The target was a YlbF family regulator from Bacillota, possibly a single domain of it: MLEIQKELDQFILTIKNTQVYKEYQLQKSKVKENPDLKRQLDQFRMRNYELQTKHCPDNLYDEMDCFQREYEQFREIPLVHDFLAAELALCRLVQEVSDGVMRAVAEDFE

The starting design was an antibody Fv, numbered sequentially along each chain: VH: QVQLQQPGAELVQPGTSVRLSCKASGYTFTDHYMHWVKQRPGQGLEWIGEIFPEDDEINYNEKFKTKATLTVDKSSSTAYMQLSSLTSEDSAVYYCTRVDPNIFAFVYWGQGTLVTVSA VL: DIQMTQSPASLSASVGETVTITCRASGNTYGLVAWYQQKQGKSPQLLVYNAKKLADGVPSRFSGSESGTQYSLKINSLQPEDFGSYYCQHGFSRPLTFGSGTKLELK

Predicted structure:
């Protein structure tokens, strides 16, 4: 148990009460209601991960071009667009929190 | 080209079971739900359910949950629907169909299998 | 469950007329509504998806519209090949449901 566990638990509750978090949960629930949408979203995200970590250069540009065209069309679907926007906003919130903690600590190490 | 091949007809006796097939070609079979739809003569369309071949996740219309059993054979790219305890109410055309990416509507349809339940 | 209430059940019209078929959804479909045409003895064919978009190869005399939970299929200047049955369908949540259908017949 962390020395500051009580404060961490309260802070997590604060994050979960933000509009950014609530919007993400709303959009996530919409995606879950449509199994086809959820599967297609998972497939596109997995393909993006594979392309970014792939070390085989032979056809990489062709695969990236095909993926960009597919992803562009997929992202323009309103339900997809709204989910991805909400996911990005949540990721930014978490990054801002992480950066703030690190910045505060780094100043004390100087 | 995406194609869904179904046998044209099945004549069956009441109280028995029948297994309908839908052979898929022209796409990666494991990447898409296969859906099944019922149509009684002169009647509308009813969604029976769907199966995802990669992991056998199934969603049934509650109306059909005890009537229909969905399965797949990945090695032959074939979806199956078993109908049990057949009655005259099961006499219908049964379609397999697939949603298309980015459209979220049934673009590809089998030709349908006419099931006739008669004594 | 979302129900699709389709009207009319049947419709008689002449070649060259304009007709409209409607569906009302009992819940939010997020515009994931499709329209199908079915000719006797054939599989359904997709006409309209996402409420307003025409499927490939569908003539421009077909159009779909959306207002709140109401969806419409309009057929301008009917042609002989347009007679048959029409179904709406929501594609959002499970179960997927179809409207009861509209039989479009030559007057």
């Amino acid at each position: 148990m962390l020395e500051i566990q009580k404060e961490l638990d309260q802070f997590i509750l604060t994050i979960k009460n933000t509009q950014v978090y609530k919007e993400y949960q709303l959009q996530k629930s919409k995606v879950k209601e449509n199994p086809d949408l959820k599967r297609q979203l998972d497939q596109f995200r997995m393909r993006n991960y594979e392309l970014q970590t792939k070390h085989c250069p032979d056809n990489l540009y062709d695969e990236m071009d095909c993926f960009q065209r597919e992803y562009e069309q997929f992202r323009e679907i309103p339900l997809v667009h709204d989910f991805l926007a909400a996911e990005l906003a949540l990721c930014r919130l978490v990054q801002e929190v992480s950066d703030g903690v690190m910045r505060a600590v780094a100043e004390d190490f100087e | 080209q995406v194609q869904l091949q179904q046998p044209g007809a099945e004549l069956v006796q009441p109280g028995t079971s029948v297994r309908l097939s839908c052979k898929a070609s022209g796409y990666t079979f494991t990447d898409h739900y296969m859906h099944w739809v019922k149509q009684r003569p002169g009647q509308g369309l009813e969604w029976i359910g769907e199966i995802f071949p990669e992991d056998d996740e199934i969603n049934y219309n509650e109306k059909f949950k005890t009537k229909a059993t969905l399965t797949v054979d990945k090695s032959s790219s074939t979806a199956y629907m078993q109908l049990s305890s057949l009655t005259s109410e099961d006499s219908a055309v049964y379609y397999c169909t697939r949603v298309d990416p980015n459209i979220f509507a049934f673009v590809y349809w089998g030709q349908g299998t006419l099931v006739t339940v008669s004594a | 469950d979302i129900q699709m209430t389709q009207s009319p059940a049947s419709l008689s019209a002449s070649v060259g007329e304009t007709v409209t078929i409607t569906c009302r959804a009992s819940g939010n479909t997020y515009g994931l509504v499709a329209w199908y045409q079915q000719k006797q003895g054939k599989s359904p064919q997709l006409l309209v998806y996402n409420a307003k978009k025409l499927a490939d190869g569908v003539p421009s005399r077909f159009s779909g519209s959306e207002s709140g939970t109401q969806y419409s299929l309009k057929i301008n200047s009917l042609q002989p090949e347009d007679f048959g049955s029409y179904y709406c369908q929501h594609g959002f949540s499970r179960p997927l449901t179809f409207g009861s259908g509209t039989k479009l017949e030559l007057k």

The site was largely helical, comprising a stretch from K30 to F44 and another from E70 to L79, with N34 and I77 in loops. Binder residues are marked heavy or light throughout, and unmarked residues belong to the target. All structures and outcomes were model predictions, and none was tested experimentally.

The first mutant combined heavy F to Y at position 52, heavy P to N at 101 and light G to L at 91. Heavy F52 had rested against R39, heavy P101 had grazed Q40, and the light G91 backbone had hydrogen-bonded to N34. Relative to the starting design, it was predicted to be a far poorer binder. No reliable complex emerged, although leucine may have crowded the close approach to N34 that glycine allowed.

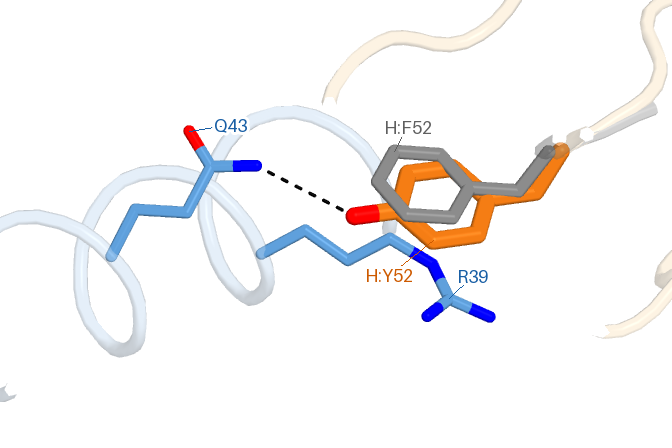
Heavy F to Y at position 52 near R39 and Q43, with the old side chain gray, the new one orange and target residues blue. Each close-up shows one of several predicted models, with close polar atoms joined by dashes; only those that persist from model to model count as bonds in the text.

Again from the starting design, heavy Y became F at position 33, heavy V became K at 99, and light F became E at 92. Heavy Y33 had contacted P35, D36 and R39, hydrogen-bonding to the last, and heavy V99 had touched D36. Light F92 had lain against E33, N34 and L79, its backbone bonded to N34. The prediction flagged a loss of affinity. The binding mode was unresolved, but glutamate would plausibly suit neither acidic E33 nor nonpolar L79.

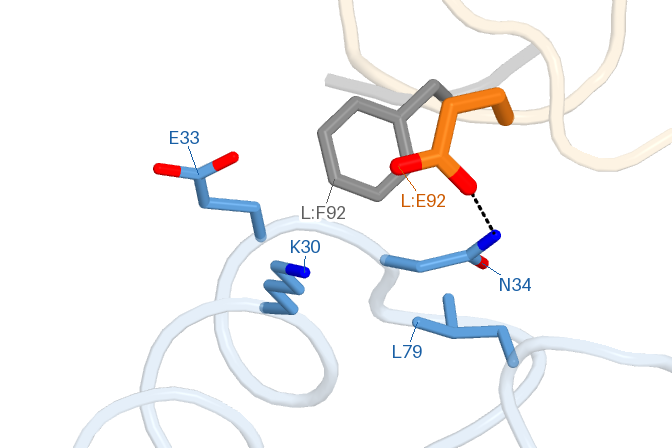
Light F to E at position 92, with K30, E33, N34 and L79.

Three heavy mutations followed: F to M at position 52, E to G at 57 and F to W at 104. Heavy F52 and E57 had held R39 by packing and a salt bridge, while heavy F104 had sat among D36, L37, Q40 and I77. Together they severely hurt predicted binding. The model found no dependable placement, perhaps because R39 lost support or tryptophan was too bulky.

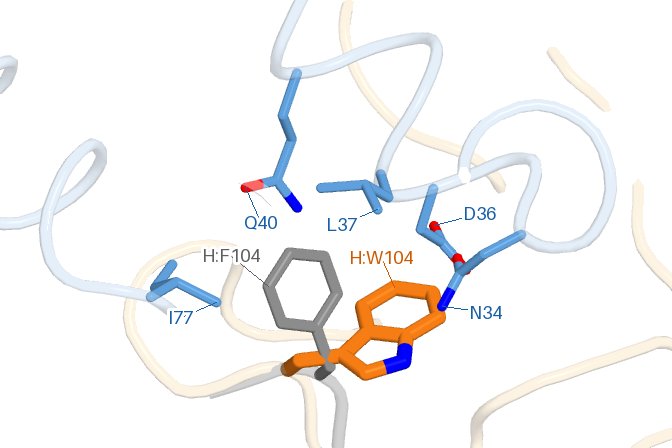
Heavy F to W at position 104, overlaid on the earlier pose near D36, L37, Q40 and I77.

The next mutant carried heavy D to R at position 31, heavy Y to Q at 33 and light S to F at 93. These residues had supplied, respectively, a backbone hydrogen bond to Q43, a ring against P35, D36 and R39, and marginal contact with E33. A much weaker binder was predicted. Its orientation was uncertain, but glutamine probably could not replace the ring's broad packing surface.

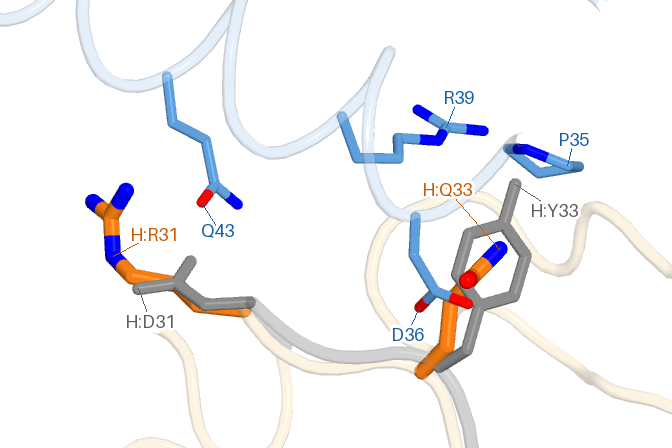
Heavy Y to Q at position 33 and D to R at 31, overlaid on the earlier pose near P35, D36, R39 and Q43.

Heavy Y to W at position 33 was then joined by heavy N to Y at 102 and F to Q at 104. Alongside the ring contacts of heavy Y33 and F104, heavy N102 had touched F74 and bonded to Q40 through its backbone. The calculation signalled a large affinity loss and gave no credible complex. Two enlarged side chains and a polar group beside L37 were all possible causes.

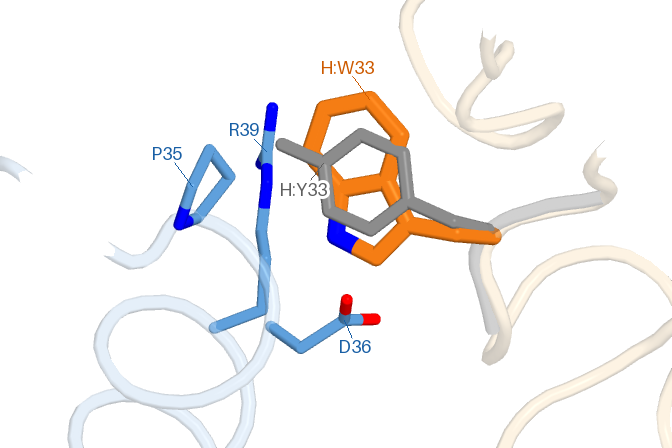
Heavy Y to W at position 33, overlaid on the earlier pose near P35, D36 and R39.

Heavy F to I at position 104 was paired with light G to L at 91, altering the ring beside L37 and I77 and the residue whose backbone met N34. Modelled binding suffered greatly. Without a settled pose the two could not be separated, though crowding at light 91 was again plausible.

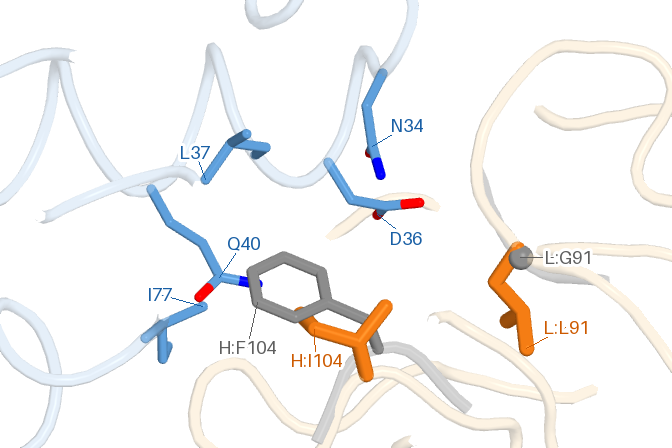
Heavy F to I at position 104 and light G to L at 91, overlaid on the earlier pose near N34, D36, L37 and I77.

Another mutant took heavy E to D at position 57, light F to G at 92 and light R to G at 94. Heavy E57 had paired with R39, and light F92 had covered E33, N34 and L79. Light R94 had packed against P35 and formed a salt bridge with D36. Against the starting design, this was computed to bind far more poorly. No trustworthy pose remained, presumably because the glycines stripped light CDR3 of packing and charge.

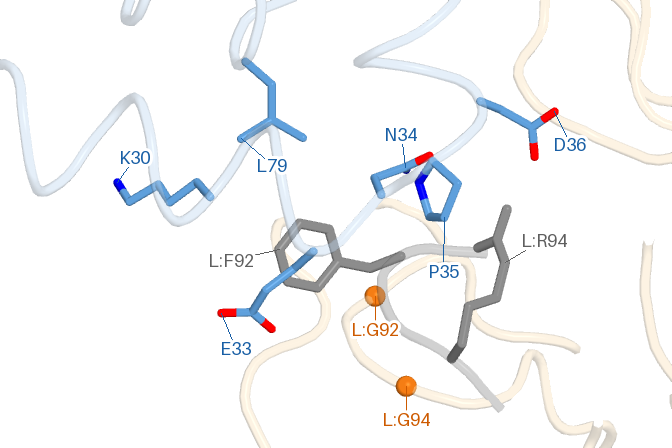
Light F to G at position 92 and R to G at 94, overlaid on the earlier pose near E33, N34, P35, D36 and L79.

Light G to Q at position 91 and light R to I at 94 changed the partners of N34 and of P35 and D36. The prediction indicated a steep fall in affinity. The complex was poorly defined, but isoleucine could not pair with D36, and glutamine may have lacked room.

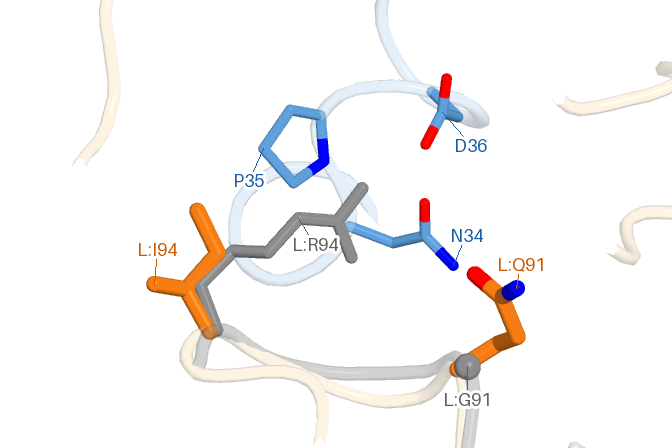
Light G to Q at position 91 and R to I at 94, overlaid on the earlier pose near N34, P35 and D36.

Heavy D to L at position 55 and heavy E to N at 57 accompanied light L to T at 32. Both acids had formed salt bridges with R39, whereas light L32 had only brushed N34 and L79. The combination badly impaired predicted binding. No convincing arrangement was found, most likely because R39 had lost both countercharges.

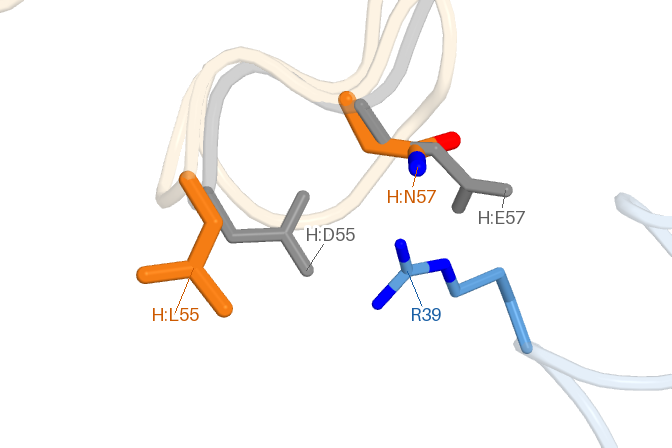
Heavy D to L at position 55 and E to N at 57, overlaid on the earlier pose near R39.

The following mutant combined heavy Y to F at position 33, heavy N to G at 102 and light F to Y at 92. The original side chains had provided a hydrogen bond to R39, contact with F74, and packing against E33, N34 and L79, respectively. It was predicted to be a better binder than the starting design, and became the best design so far.

Heavy F33 kept its packing without the hydrogen bond, and heavy G102 kept the backbone bond to Q40 while releasing F74. Light Y92 retained its packing and hydrogen-bonded to the K30 backbone, although its own backbone bond to N34 was absent. Heavy H35 gained a hydrogen bond to D36. The new bonds may have outweighed those lost, but no single mutation could be credited.

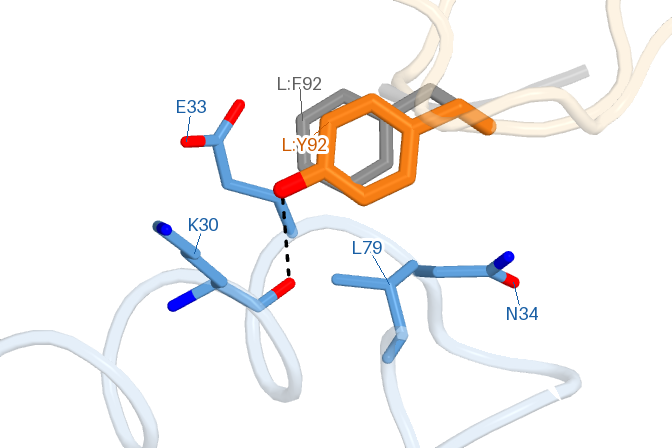
Light F to Y at position 92, with K30, E33, N34 and L79.

On this background, heavy I became M at position 103 and heavy F became Y at 104. The isoleucine had skimmed Q40, and the ring had contacted D36, L37, Q40 and I77. The model pointed to reduced affinity. Heavy M103 made no stable contact, yet heavy Y104 kept the ring's partners, reached F74 and hydrogen-bonded to Q40, against which heavy P101 now packed. These richer contacts did not explain the loss.

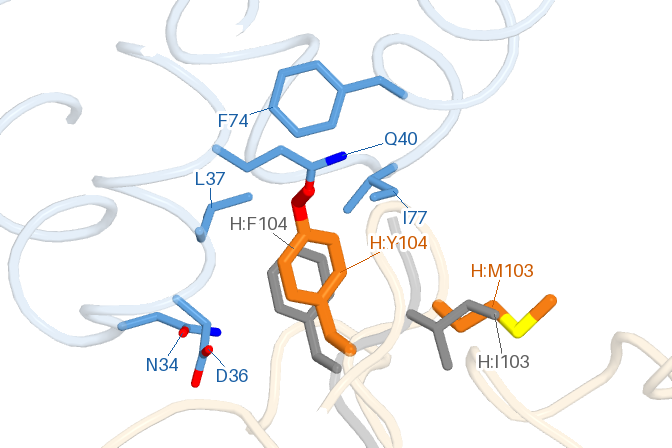
Heavy F to Y at position 104 and I to M at 103, near D36, L37, Q40, F74 and I77.

Heavy P to R at position 101, heavy F to T at 104 and light R to V at 94 replaced a slight contact with Q40, the ring beside L37 and the salt bridge to D36. They harmed predicted binding severely. No pose was well supported, and the missing countercharge for D36 was one likely contributor.

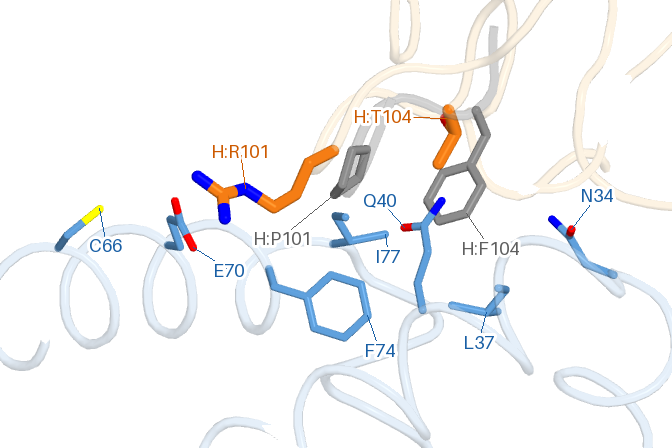
Heavy F to T at position 104 and P to R at 101, overlaid on the earlier pose near L37, Q40, E70, F74 and I77.

Heavy P to N at position 101 was next combined with heavy F to I at 104. The proline had scarcely met Q40, while the ring had spanned D36, L37, Q40 and I77. Relative to the best design so far, the pair made a better predicted binder, and both mutations were carried forward.

Heavy I104 packed against only D36 and L37, and heavy N101 lay at the edge of Q40, E70 and Q73. However, the heavy D100 backbone now bonded to Q40, heavy I103 packed against Q73, and light Y49 hydrogen-bonded to Q73. Removing the proline and the ring may have let heavy CDR3 resettle. Both mutations had previously fared badly alongside light G to L at 91, which strengthened the suspicion against that leucine.

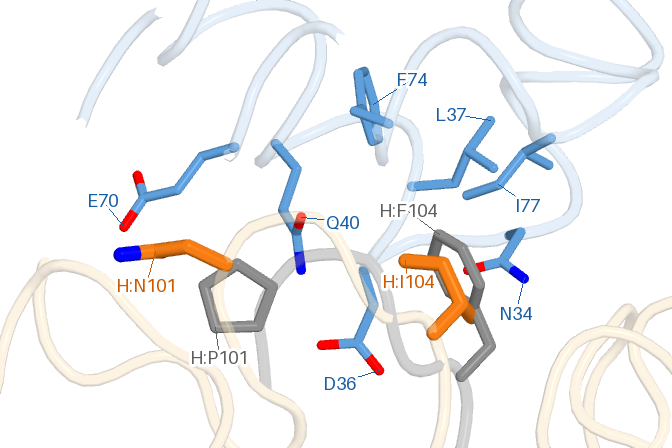
Heavy F to I at position 104 and P to N at 101, near D36, L37, Q40, E70 and I77.

From this design, heavy F to R at position 33 and light K to Y at 53 replaced the ring against P35, D36 and R39 and a lysine then paired with E76. A large affinity loss was forecast. The binder could not be placed reliably; arginine may have repelled R39, and tyrosine could not sustain the salt bridge.

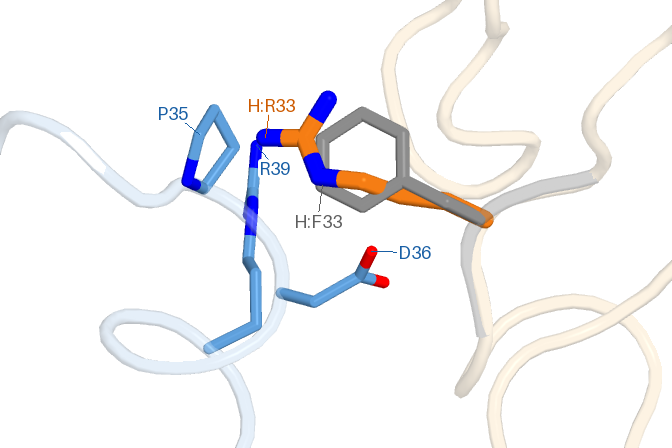
Heavy F to R at position 33, overlaid on the earlier pose near P35, D36 and R39.

Light Y to W at position 30 was tested with light Y to L at 92. Light Y30 had rested on K30 and L79. Light Y92 had packed against E33, N34 and L79, bonded to the K30 backbone, and by now regained its backbone bond to N34. Computed binding deteriorated sharply. Light W30 kept both partners, but light L92 retained only the backbone bond, suggesting that the lost ring and hydroxyl mattered most.

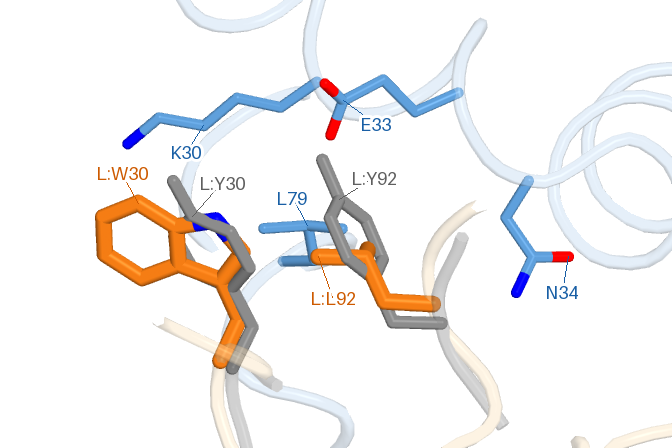
Light Y to L at position 92 and Y to W at 30, with K30, E33, N34 and L79.

Heavy G to S at position 102 and light G to I at 91 added side chains where backbones had bonded to Q40 and N34. This was predicted to bind far less well than the best design so far. Its geometry was undetermined, but since heavy 102 had earlier accommodated asparagine, crowding at light 91 seemed the likelier cause.

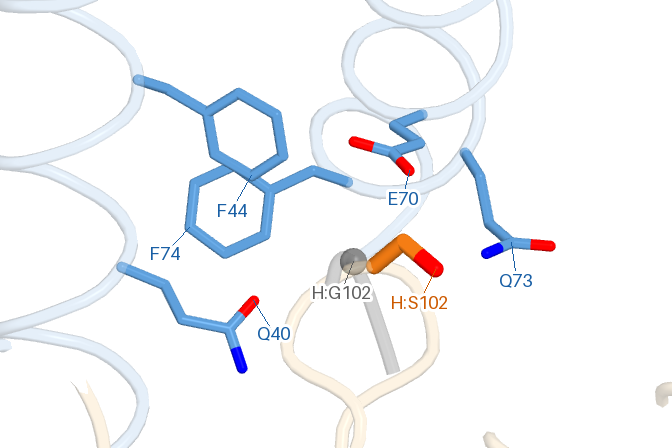
Heavy G to S at position 102, overlaid on the earlier pose near Q40, F44, E70 and F74.

Light Y to V at position 30 and light R to Y at 94 altered the packing against K30 and L79 and the contacts with P35 and D36. The model warned of much lower affinity. Light V30 hardly reached L79, and light Y94 kept P35 but lost the salt bridge to D36. New packing of light Y92 against K30 apparently did not compensate.

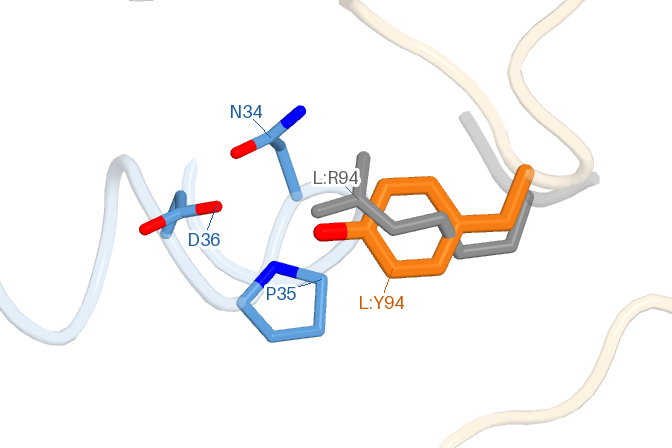
Light R to Y at position 94, with N34, P35 and D36.

The best design overall carried heavy F33, N101, G102 and I104 with light Y92. It was predicted to bind far better than the starting design, although confidence in its interface was only moderate.

Its sequence was: VH: QVQLQQPGAELVQPGTSVRLSCKASGYTFTDHFMHWVKQRPGQGLEWIGEIFPEDDEINYNEKFKTKATLTVDKSSSTAYMQLSSLTSEDSAVYYCTRVDNGIIAFVYWGQGTLVTVSA VL: DIQMTQSPASLSASVGETVTITCRASGNTYGLVAWYQQKQGKSPQLLVYNAKKLADGVPSRFSGSESGTQYSLKINSLQPEDFGSYYCQHGYSRPLTFGSGTKLELK

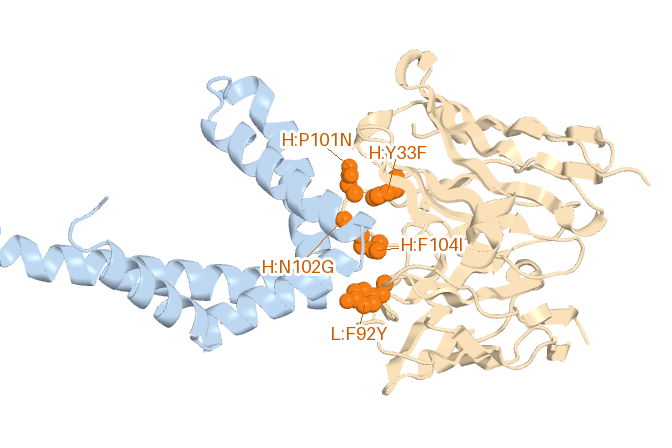
The final complex, with the target pale blue, the binder pale orange and the side chains that differ from the start as orange spheres.

Because mutations always came in groups, the preferences at individual positions remained inferences. The predictions favored matching the target's charges: acids at heavy 55 and 57 for R39, arginine at light 94 for D36, and lysine at light 53 for E76. They also favored rings, with phenylalanine at heavy 33 and 52 around R39 and tyrosine at light 30 and 92 over K30 and L79.

In heavy CDR3, the favored combination was asparagine at 101, glycine at 102 and isoleucine at 103 and 104, with backbone bonds to Q40 and packing against D36, L37 and Q73. Heavy H35 and light Y49 supplied further hydrogen bonds to D36 and Q73. The predictions argued against any replacement tried for light G91 beside N34, against removing the salt bridges, and against nonaromatic residues at heavy 33 or light 92. More contacts at heavy 104 were no guarantee of better predicted binding.